# A helical minibinder for D-dopachrome decarboxylase

A phenylalanine in a short helix near the C-terminus of D-dopachrome decarboxylase marks the site addressed here. The binder is an 85-residue miniprotein that lays two helices against this target. All structures and binding effects described below are inferred by computation, not observed in experiments.

Target sequence: MPFVELDTNLPAGRVPAGLEKRLCAAIATILGKPENRVNVAVRPGLAMVVNGSAEPCAQLLVSSIGVVGTAEHNRDHSARLFEFLTKQLDLAQDRIIIRFLPLEPWQIGKNGTVMTFLIGMEDV

Starting binder: SMSLEELEELFEYLKRYFYMLQALYMALEAEYNALKASGEGFTEEIDQFYREKLAFLAEQMNRAIRMMHEVKRMMEERRAEEAAQ

Co-folded model of the target and the binder:
Amino acid sequence: MPFVELDTNLPAGRVPAGLEKRLCAAIATILGKPENRVNVAVRPGLAMVVNGSAEPCAQLLVSSIGVVGTAEHNRDHSARLFEFLTKQLDLAQDRIIIRFLPLEPWQIGKNGTVMTFLIGMEDV
Amino acid sequence: SMSLEELEELFEYLKRYFYMLQALYMALEAEYNALKASGEGFTEEIDQFYREKLAFLAEQMNRAIRMMHEVKRMMEERRAEEAAQ
Repeated sequence: MPFVELDTNLPAGRVPAGLEKRLCAAIATILGKPENRVNVAVRPGLAMVVNGSAEPCAQLLVSSIGVVGTAEHNRDHSARLFEFLTKQLDLAQDRIIIRFLPLEPWQIGKNGTVMTFLIGMEDV
Repeated sequence: SMSLEELEELFEYLKRYFYMLQALYMALEAEYNALKASGEGFTEEIDQFYREKLAFLAEQMNRAIRMMHEVKRMMEERRAEEAAQ
């Protein structure tokens, strides 16, 4: 169950319409998870500094059970996500930072419980 | 290293083990709740015994899930290696 948060100082009008859905689909393909299990928030118009500059920029946080736990996997994910983000947001690579955060099932609350007790094979 | 067949067998074993743990947790939790509701013989020692047992089962479920992810990763690597031949 991936969780994706895209923060940008781009104004809302400069973020492509439907980006949240396209990011949902891209993450599903890149992480090998069902698209209906991907959760996305896009937050434009923020006050941000990336690499010492307030010029147009973005930060992506990708959190998931499994699949983001190794340098090798995250390197591959990063390459594909940078390609997606540079195209979608018209930003240079040095204006984007991606963070990967592995999650344990017990760190995710759902339906008044945790994913430890709700997880199915589609979530593995 | 394990072959793709061996990894697939291990994944199926871990899946069955996980569902066994889940069934045990549910059964024990139902027993605990019934005992609590009746109040018969429900001492602080019995309450702690159930809570510790439920916590242990939950920990084993979380470990099984981590192992299933690791085995799935290994299978994906093995499939990619074979496809590159």

Each design is made from, and compared with, the best so far, called the incumbent. Changed residues always belong to the binder.

## Valine in place of Phe11

Phe11, in the first helix, rests against the target's terminal Val124. Valine here is predicted to impair binding severely. No reliable binding arrangement emerges, perhaps because the short side chain cannot reach the target's tail or support the binder's own packing.

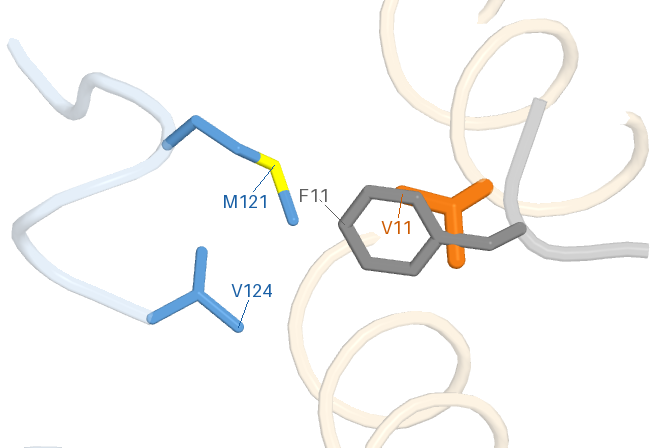
Valine (orange) in place of Phe11 (gray), with target Met121 and Val124 (blue). Only one of the repeated predictions is pictured each time, with dashes for its possible hydrogen bonds; only those that persist from model to model count as bonds in the text.

## Glutamate in place of Arg66

Arg66, in the second helix, forms a salt bridge with target Glu104. Reversing its charge is predicted to destabilize the complex greatly. The binder can no longer be placed with confidence, plausibly because two acids now face each other.

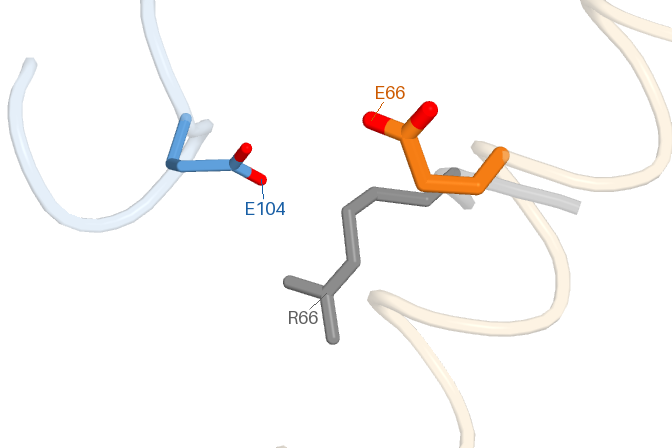
Glutamate in place of Arg66, beside target Glu104.

## Arginine in place of both Gln22 and Gln60

Gln22, in the first helix, only grazes target Phe117 and Ile119, while Gln60, in the second, makes no lasting contact. The pair is predicted to improve binding and becomes the incumbent. Arg22 lies against Phe117 and hydrogen-bonds to the backbone of Phe117 and Ile119. Since Arg60 remains unengaged, Arg22's reach and multiple donors are the likelier cause, though neither change is tested alone.

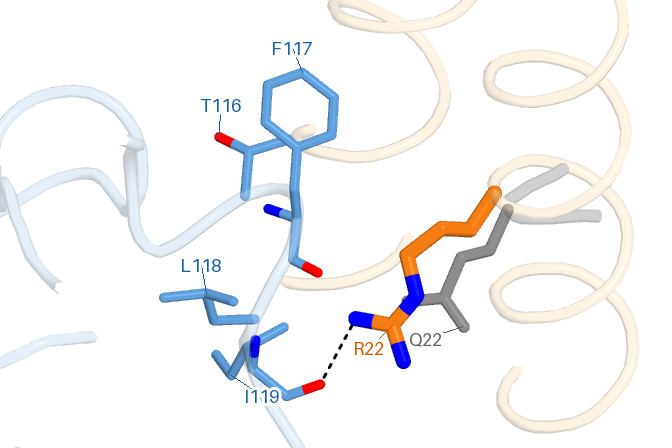
Arginine in place of Gln22, with target Thr116 through Ile119.

## Leucine in place of Phe18, glutamine in place of Lys72

Phe18, in the first helix, meets target Ile119. Lys72, in the second, touches target Val124 and hydrogen-bonds to its backbone. Together the changes are predicted to impair binding. The binder shifts, with Gln72 meeting target Pro34 and Leu18 only brushing target Met121 and Val124. Binder Phe11 also leaves Val124, so a loosened hold on the tail may be responsible.

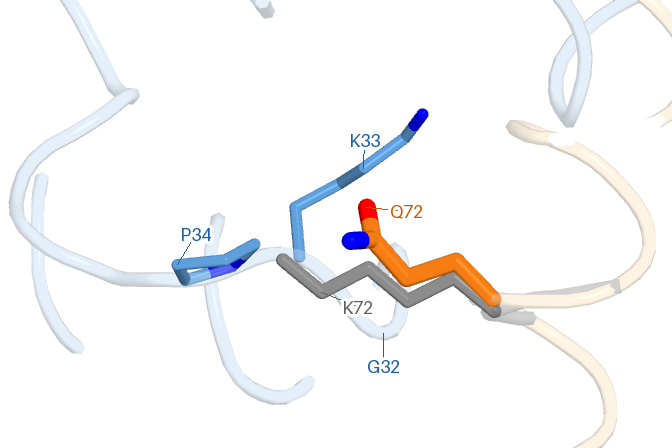
Glutamine in place of Lys72, near target Gly32, Lys33 and Pro34, with the old binder overlaid on the new pose.

## Asparagine in place of Met61

From the second helix, Met61 covers target Thr116 and Phe117. Asparagine is predicted to destabilize the complex markedly. It keeps only a faint touch on Thr116, suggesting that the target's aromatic ring needs a long, nonpolar neighbour that a short amide cannot imitate.

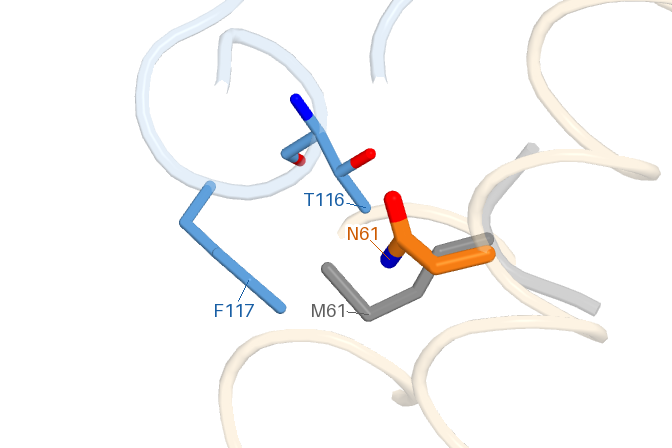
Asparagine in place of Met61, with target Thr116 and Phe117.

## Histidine in place of Phe11, tryptophan in place of His69

Phe11 touches target Val124. His69, in the second helix, contacts target Ile65, Gly66 and Val124 and hydrogen-bonds to target Lys33 and the Ile65 backbone. This design is predicted to impair binding sharply, and it yields no dependable pose. Added polarity at 11 or crowding at 69 could each be the cause.

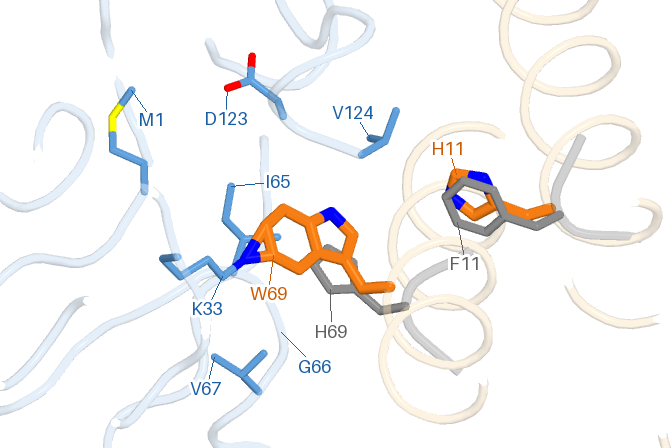
Tryptophan in place of His69 and histidine in place of Phe11, with target residues including Lys33, Ile65, Gly66 and Val124.

## Asparagine in place of His69

Now only His69 changes, with its two hydrogen bonds to the target at stake. Predicted binding stays about level, and the incumbent remains. Asn69 keeps just the contact with target Val124, so those bonds probably gain little over bonding to water.

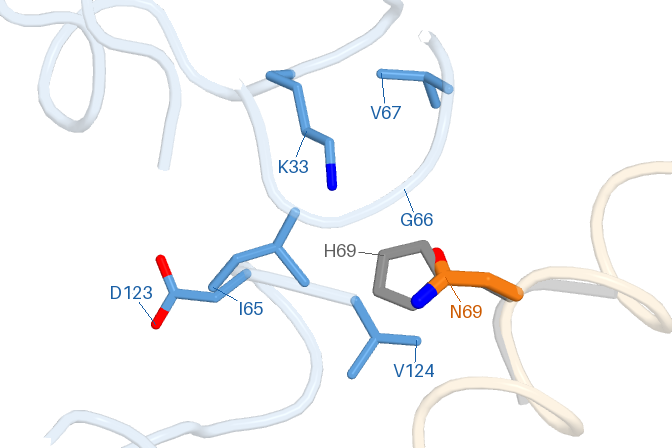
Asparagine in place of His69, near target Lys33, Ile65, Gly66 and Val124.

## Methionine in place of both Arg66 and Lys72

Arg66 pairs with target Glu104, and Lys72 bonds to the backbone of target Val124. Two methionines are predicted to destabilize the complex. Met66 touches target Glu104 and Pro105, and Met72 still meets Val124, but both polar links vanish, as does binder His69's bond to the target backbone. Packing alone apparently cannot replace these positive groups.

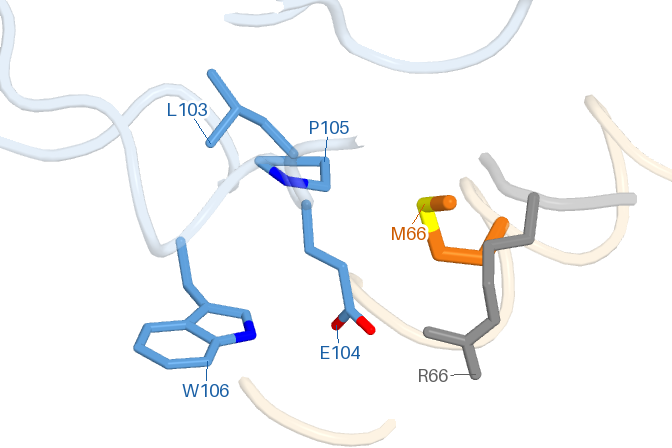
Methionine in place of Arg66, with target Leu103 through Trp106.

## Valine in place of Phe18, leucine in place of Met68

Phe18 sits on target Ile119, and Met68, in the second helix, on target Met121. The combination is predicted to impair binding. Val18 scarcely reaches Ile119, and Leu68 merely skims target Val124. A few contacts appear elsewhere, but seemingly do not repay the lost hydrophobic cover.

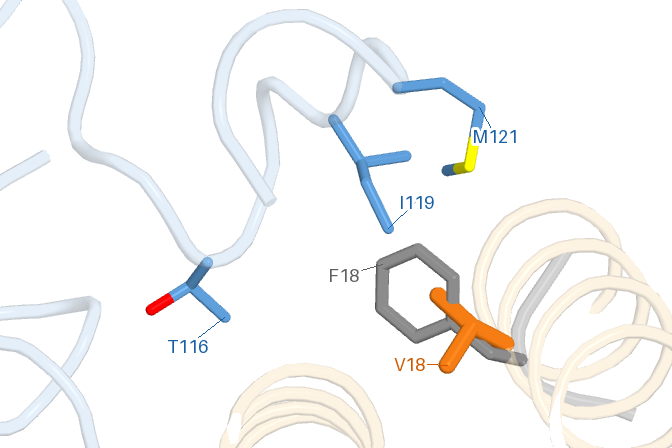
Valine in place of Phe18, with target Thr116, Ile119 and Met121.

## Leucine in place of Met68

This design changes only Met68, the neighbour of target Met121. Leucine is predicted to stabilize the complex and is carried forward. It keeps the Met121 contact, while binder Arg22 gains a bond to the backbone of target Thr116 and binder Asn62 lets go of that residue. Leucine may offer similar burial with less flexibility to lose. The result points to Val18 as the liability in the previous design.

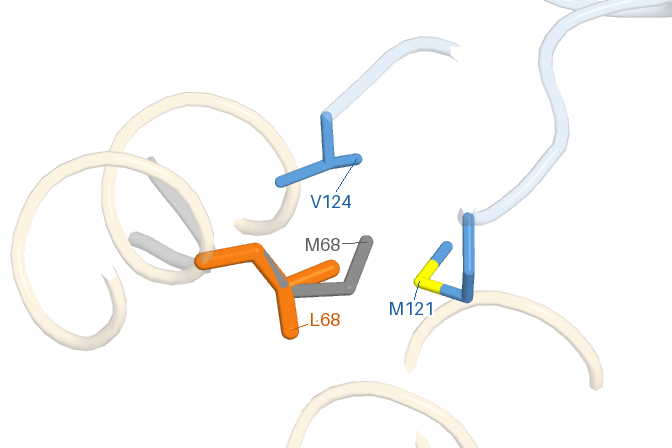
Leucine in place of Met68, with target Met121 and Val124.

## Arginine in place of Lys36

Lys36, in the first helix, has no persistent contact with the target. Arginine leaves predicted binding essentially unchanged and is not kept. It preserves the charge and likewise stays clear of the interface.

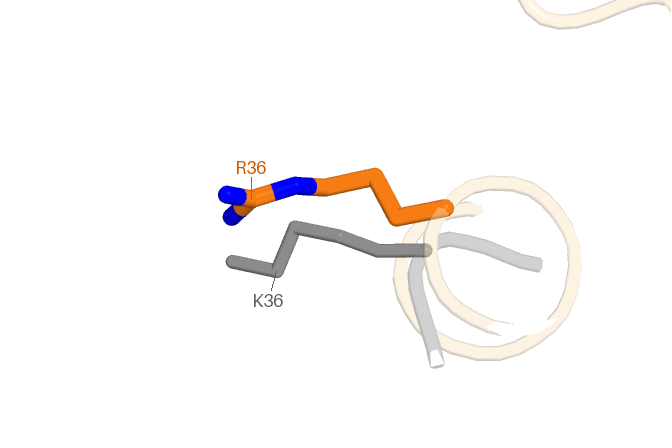
Arginine in place of Lys36, with no target residue near enough to show.

## Asparagine in place of Ile65, tyrosine in place of Leu68

The binder's Ile65, in the second helix, contacts target Pro105 and Ile119, and Leu68 contacts target Met121. These changes are predicted to destabilize the complex drastically. No trustworthy pose remains. An amide in a nonpolar patch, a bulky ring in leucine's space, or both may be to blame.

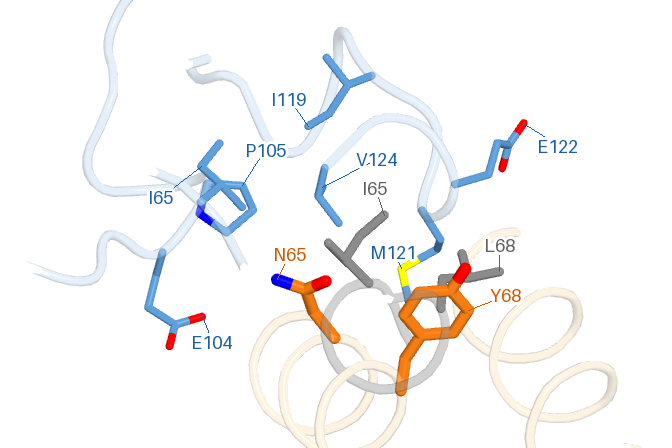
Asparagine in place of binder Ile65 and tyrosine in place of Leu68, with target residues including Pro105, Ile119 and Met121.

## Glutamate in place of Lys15, asparagine in place of Phe18

Along the first helix, Lys15 lies against target Met121 and Phe18 against target Ile119. Changing both is predicted to impair binding heavily, leaving the binder's placement uncertain. Losing the ring fits the earlier setbacks involving position 18, though the charge reversal may also contribute.

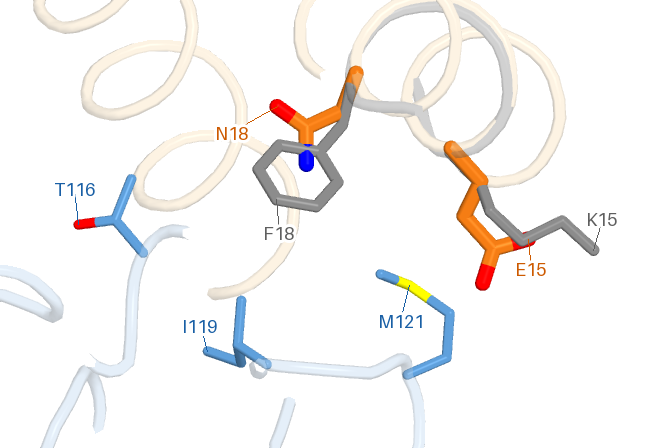
Asparagine in place of Phe18 and glutamate in place of Lys15, overlaid on the earlier pose, with target Thr116, Ile119 and Met121.

## Asparagine in place of Met26, isoleucine in place of His69

Met26, in the first helix, has no regular target partner, while His69 bonds to target Lys33 and Ile65 and touches Gly66 and Val124. The design is predicted to improve binding, and both changes enter the incumbent. Ile69 packs against Gly66 and Val124 without hydrogen bonds, and Asn26 stays unengaged. Binder Asn62 regains target Thr116 as Arg22 releases it, and binder Ala58 meets target Phe117 again. Nonpolar packing may suit position 69, but its share is not isolated.

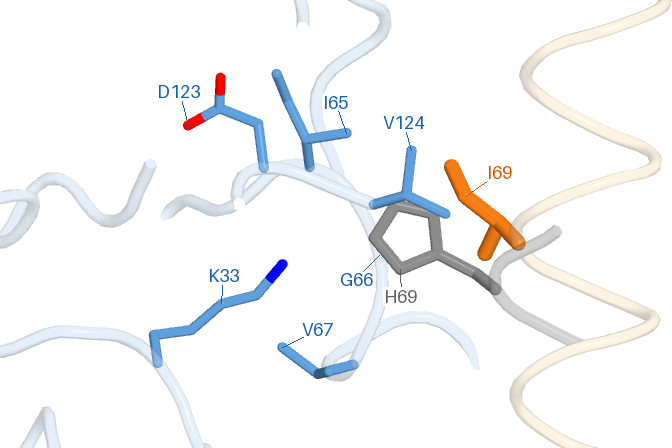
Isoleucine in place of His69, near target Lys33, Ile65, Gly66 and Val124.

## Methionine in place of Glu29, arginine in place of Glu77

Neither glutamate, one in each helix, consistently touches the target. The complex is predicted to be about as stable as before, so the incumbent stands. The new residues also find no partner, and their altered charge is probably too remote to matter.

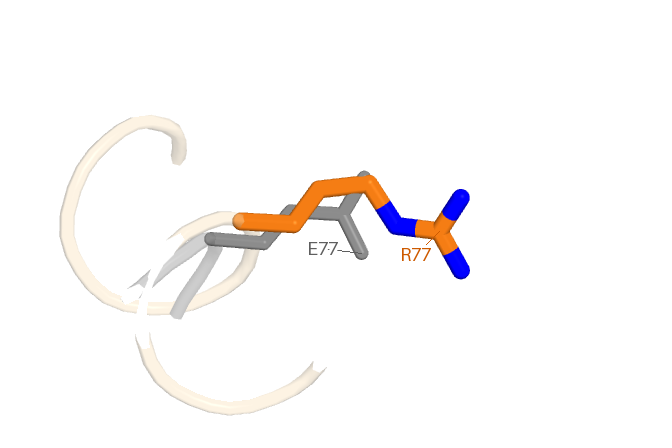
Arginine in place of Glu77, with no target residue close enough to draw.

## Alanine in place of Ile65

Binder Ile65 spans target Pro105 and Ile119. Trimming it to alanine is predicted to impair binding. The methyl group hardly reaches Pro105 and loses Ile119, which suggests that this spot needs hydrophobic bulk to fill it.

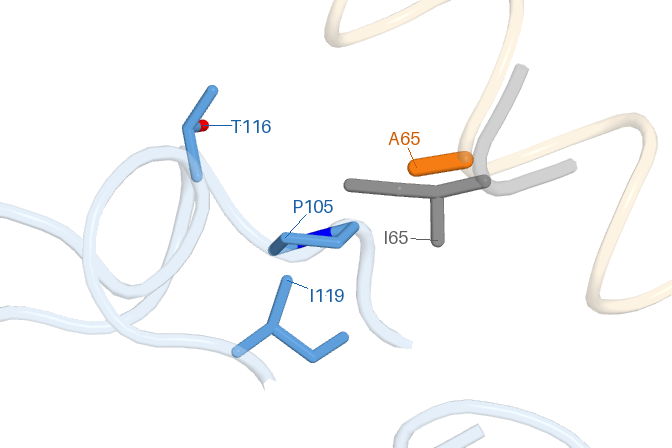
Alanine in place of binder Ile65, with target Pro105, Thr116 and Ile119.

## Leucine in place of Phe42

Phe42 lies in the loop between the binder's helices, without sustained target contact. Leucine makes no clear difference to predicted binding and is not retained. It too stays off the target, which likely explains the tolerance.

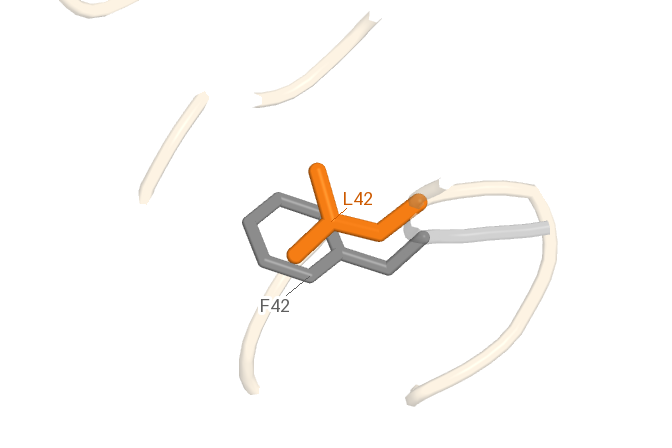
Leucine in place of Phe42, with no target residue in drawing range.

## Glycine in place of Glu40, histidine in place of Arg73

Glu40 is a loop residue with no steady partner, and binder Arg73, in the second helix, leans on target His73. The two changes are predicted to destabilize the complex. The new histidine hydrogen-bonds to target His73 and touches target Val67, yet binder Arg22 loses its hold on target Phe117. That loss, or a floppier loop, may outweigh the local gain.

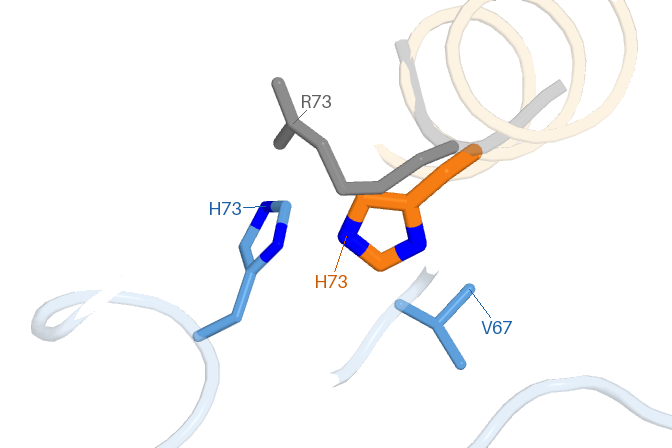
Histidine in place of Arg73, with target Val67 and His73 and the old binder overlaid on the new pose.

## Glutamine in place of Arg22, histidine in place of Asn62

Arg22 bonds to the backbone of target Phe117 and Ile119. Asn62, in the second helix, touches target Trp106 and bonds to target Thr116. This design is predicted to impair binding. His62 reproduces the asparagine's contacts, whereas Gln22 keeps only the bond to Phe117, without packing against it. The missing arginine is therefore the likelier cause.

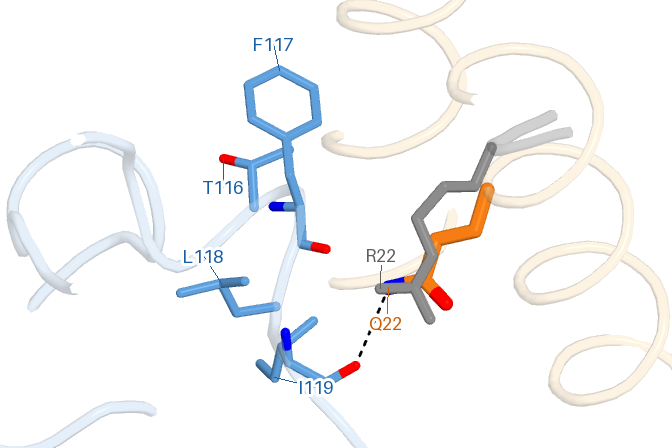
Glutamine in place of Arg22, with target Thr116 through Ile119.

## The final design and what the target wants

The best design carries arginine in place of Gln22 and Gln60, asparagine in place of Met26, leucine in place of Met68 and isoleucine in place of His69. Together these are predicted to improve binding greatly over the start, and the interface is modelled with confidence.

Final binder: SMSLEELEELFEYLKRYFYMLRALYNALEAEYNALKASGEGFTEEIDQFYREKLAFLAERMNRAIRMLIEVKRMMEERRAEEAAQ

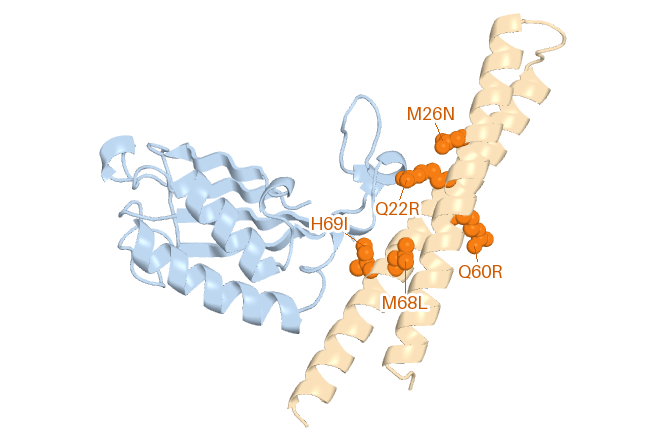
The final complex, with the target pale blue, the binder pale orange and side chains that differ from the start as orange spheres.

The predictions favor substantial nonpolar side chains along the target's C-terminal stretch: binder Met61 on target Thr116 and Phe117, Phe18 on Ile119, Ile65 across Pro105 and Ile119, and Phe11 and Leu68 on Met121. Isoleucine suits position 69, beside target Gly66 and Val124, where hydrogen bonds appear dispensable.

Around that core they favor long, positive side chains: binder Arg22 at the target backbone of Phe117 and Ile119, Arg66 opposite target Glu104 and, less certainly, Lys72 at target Val124. They disfavor shrinking positions 11, 61, 65 and probably 18, putting short amides in the nonpolar patch, or setting an acid against Glu104. Changes confined to positions off the interface make little predicted difference.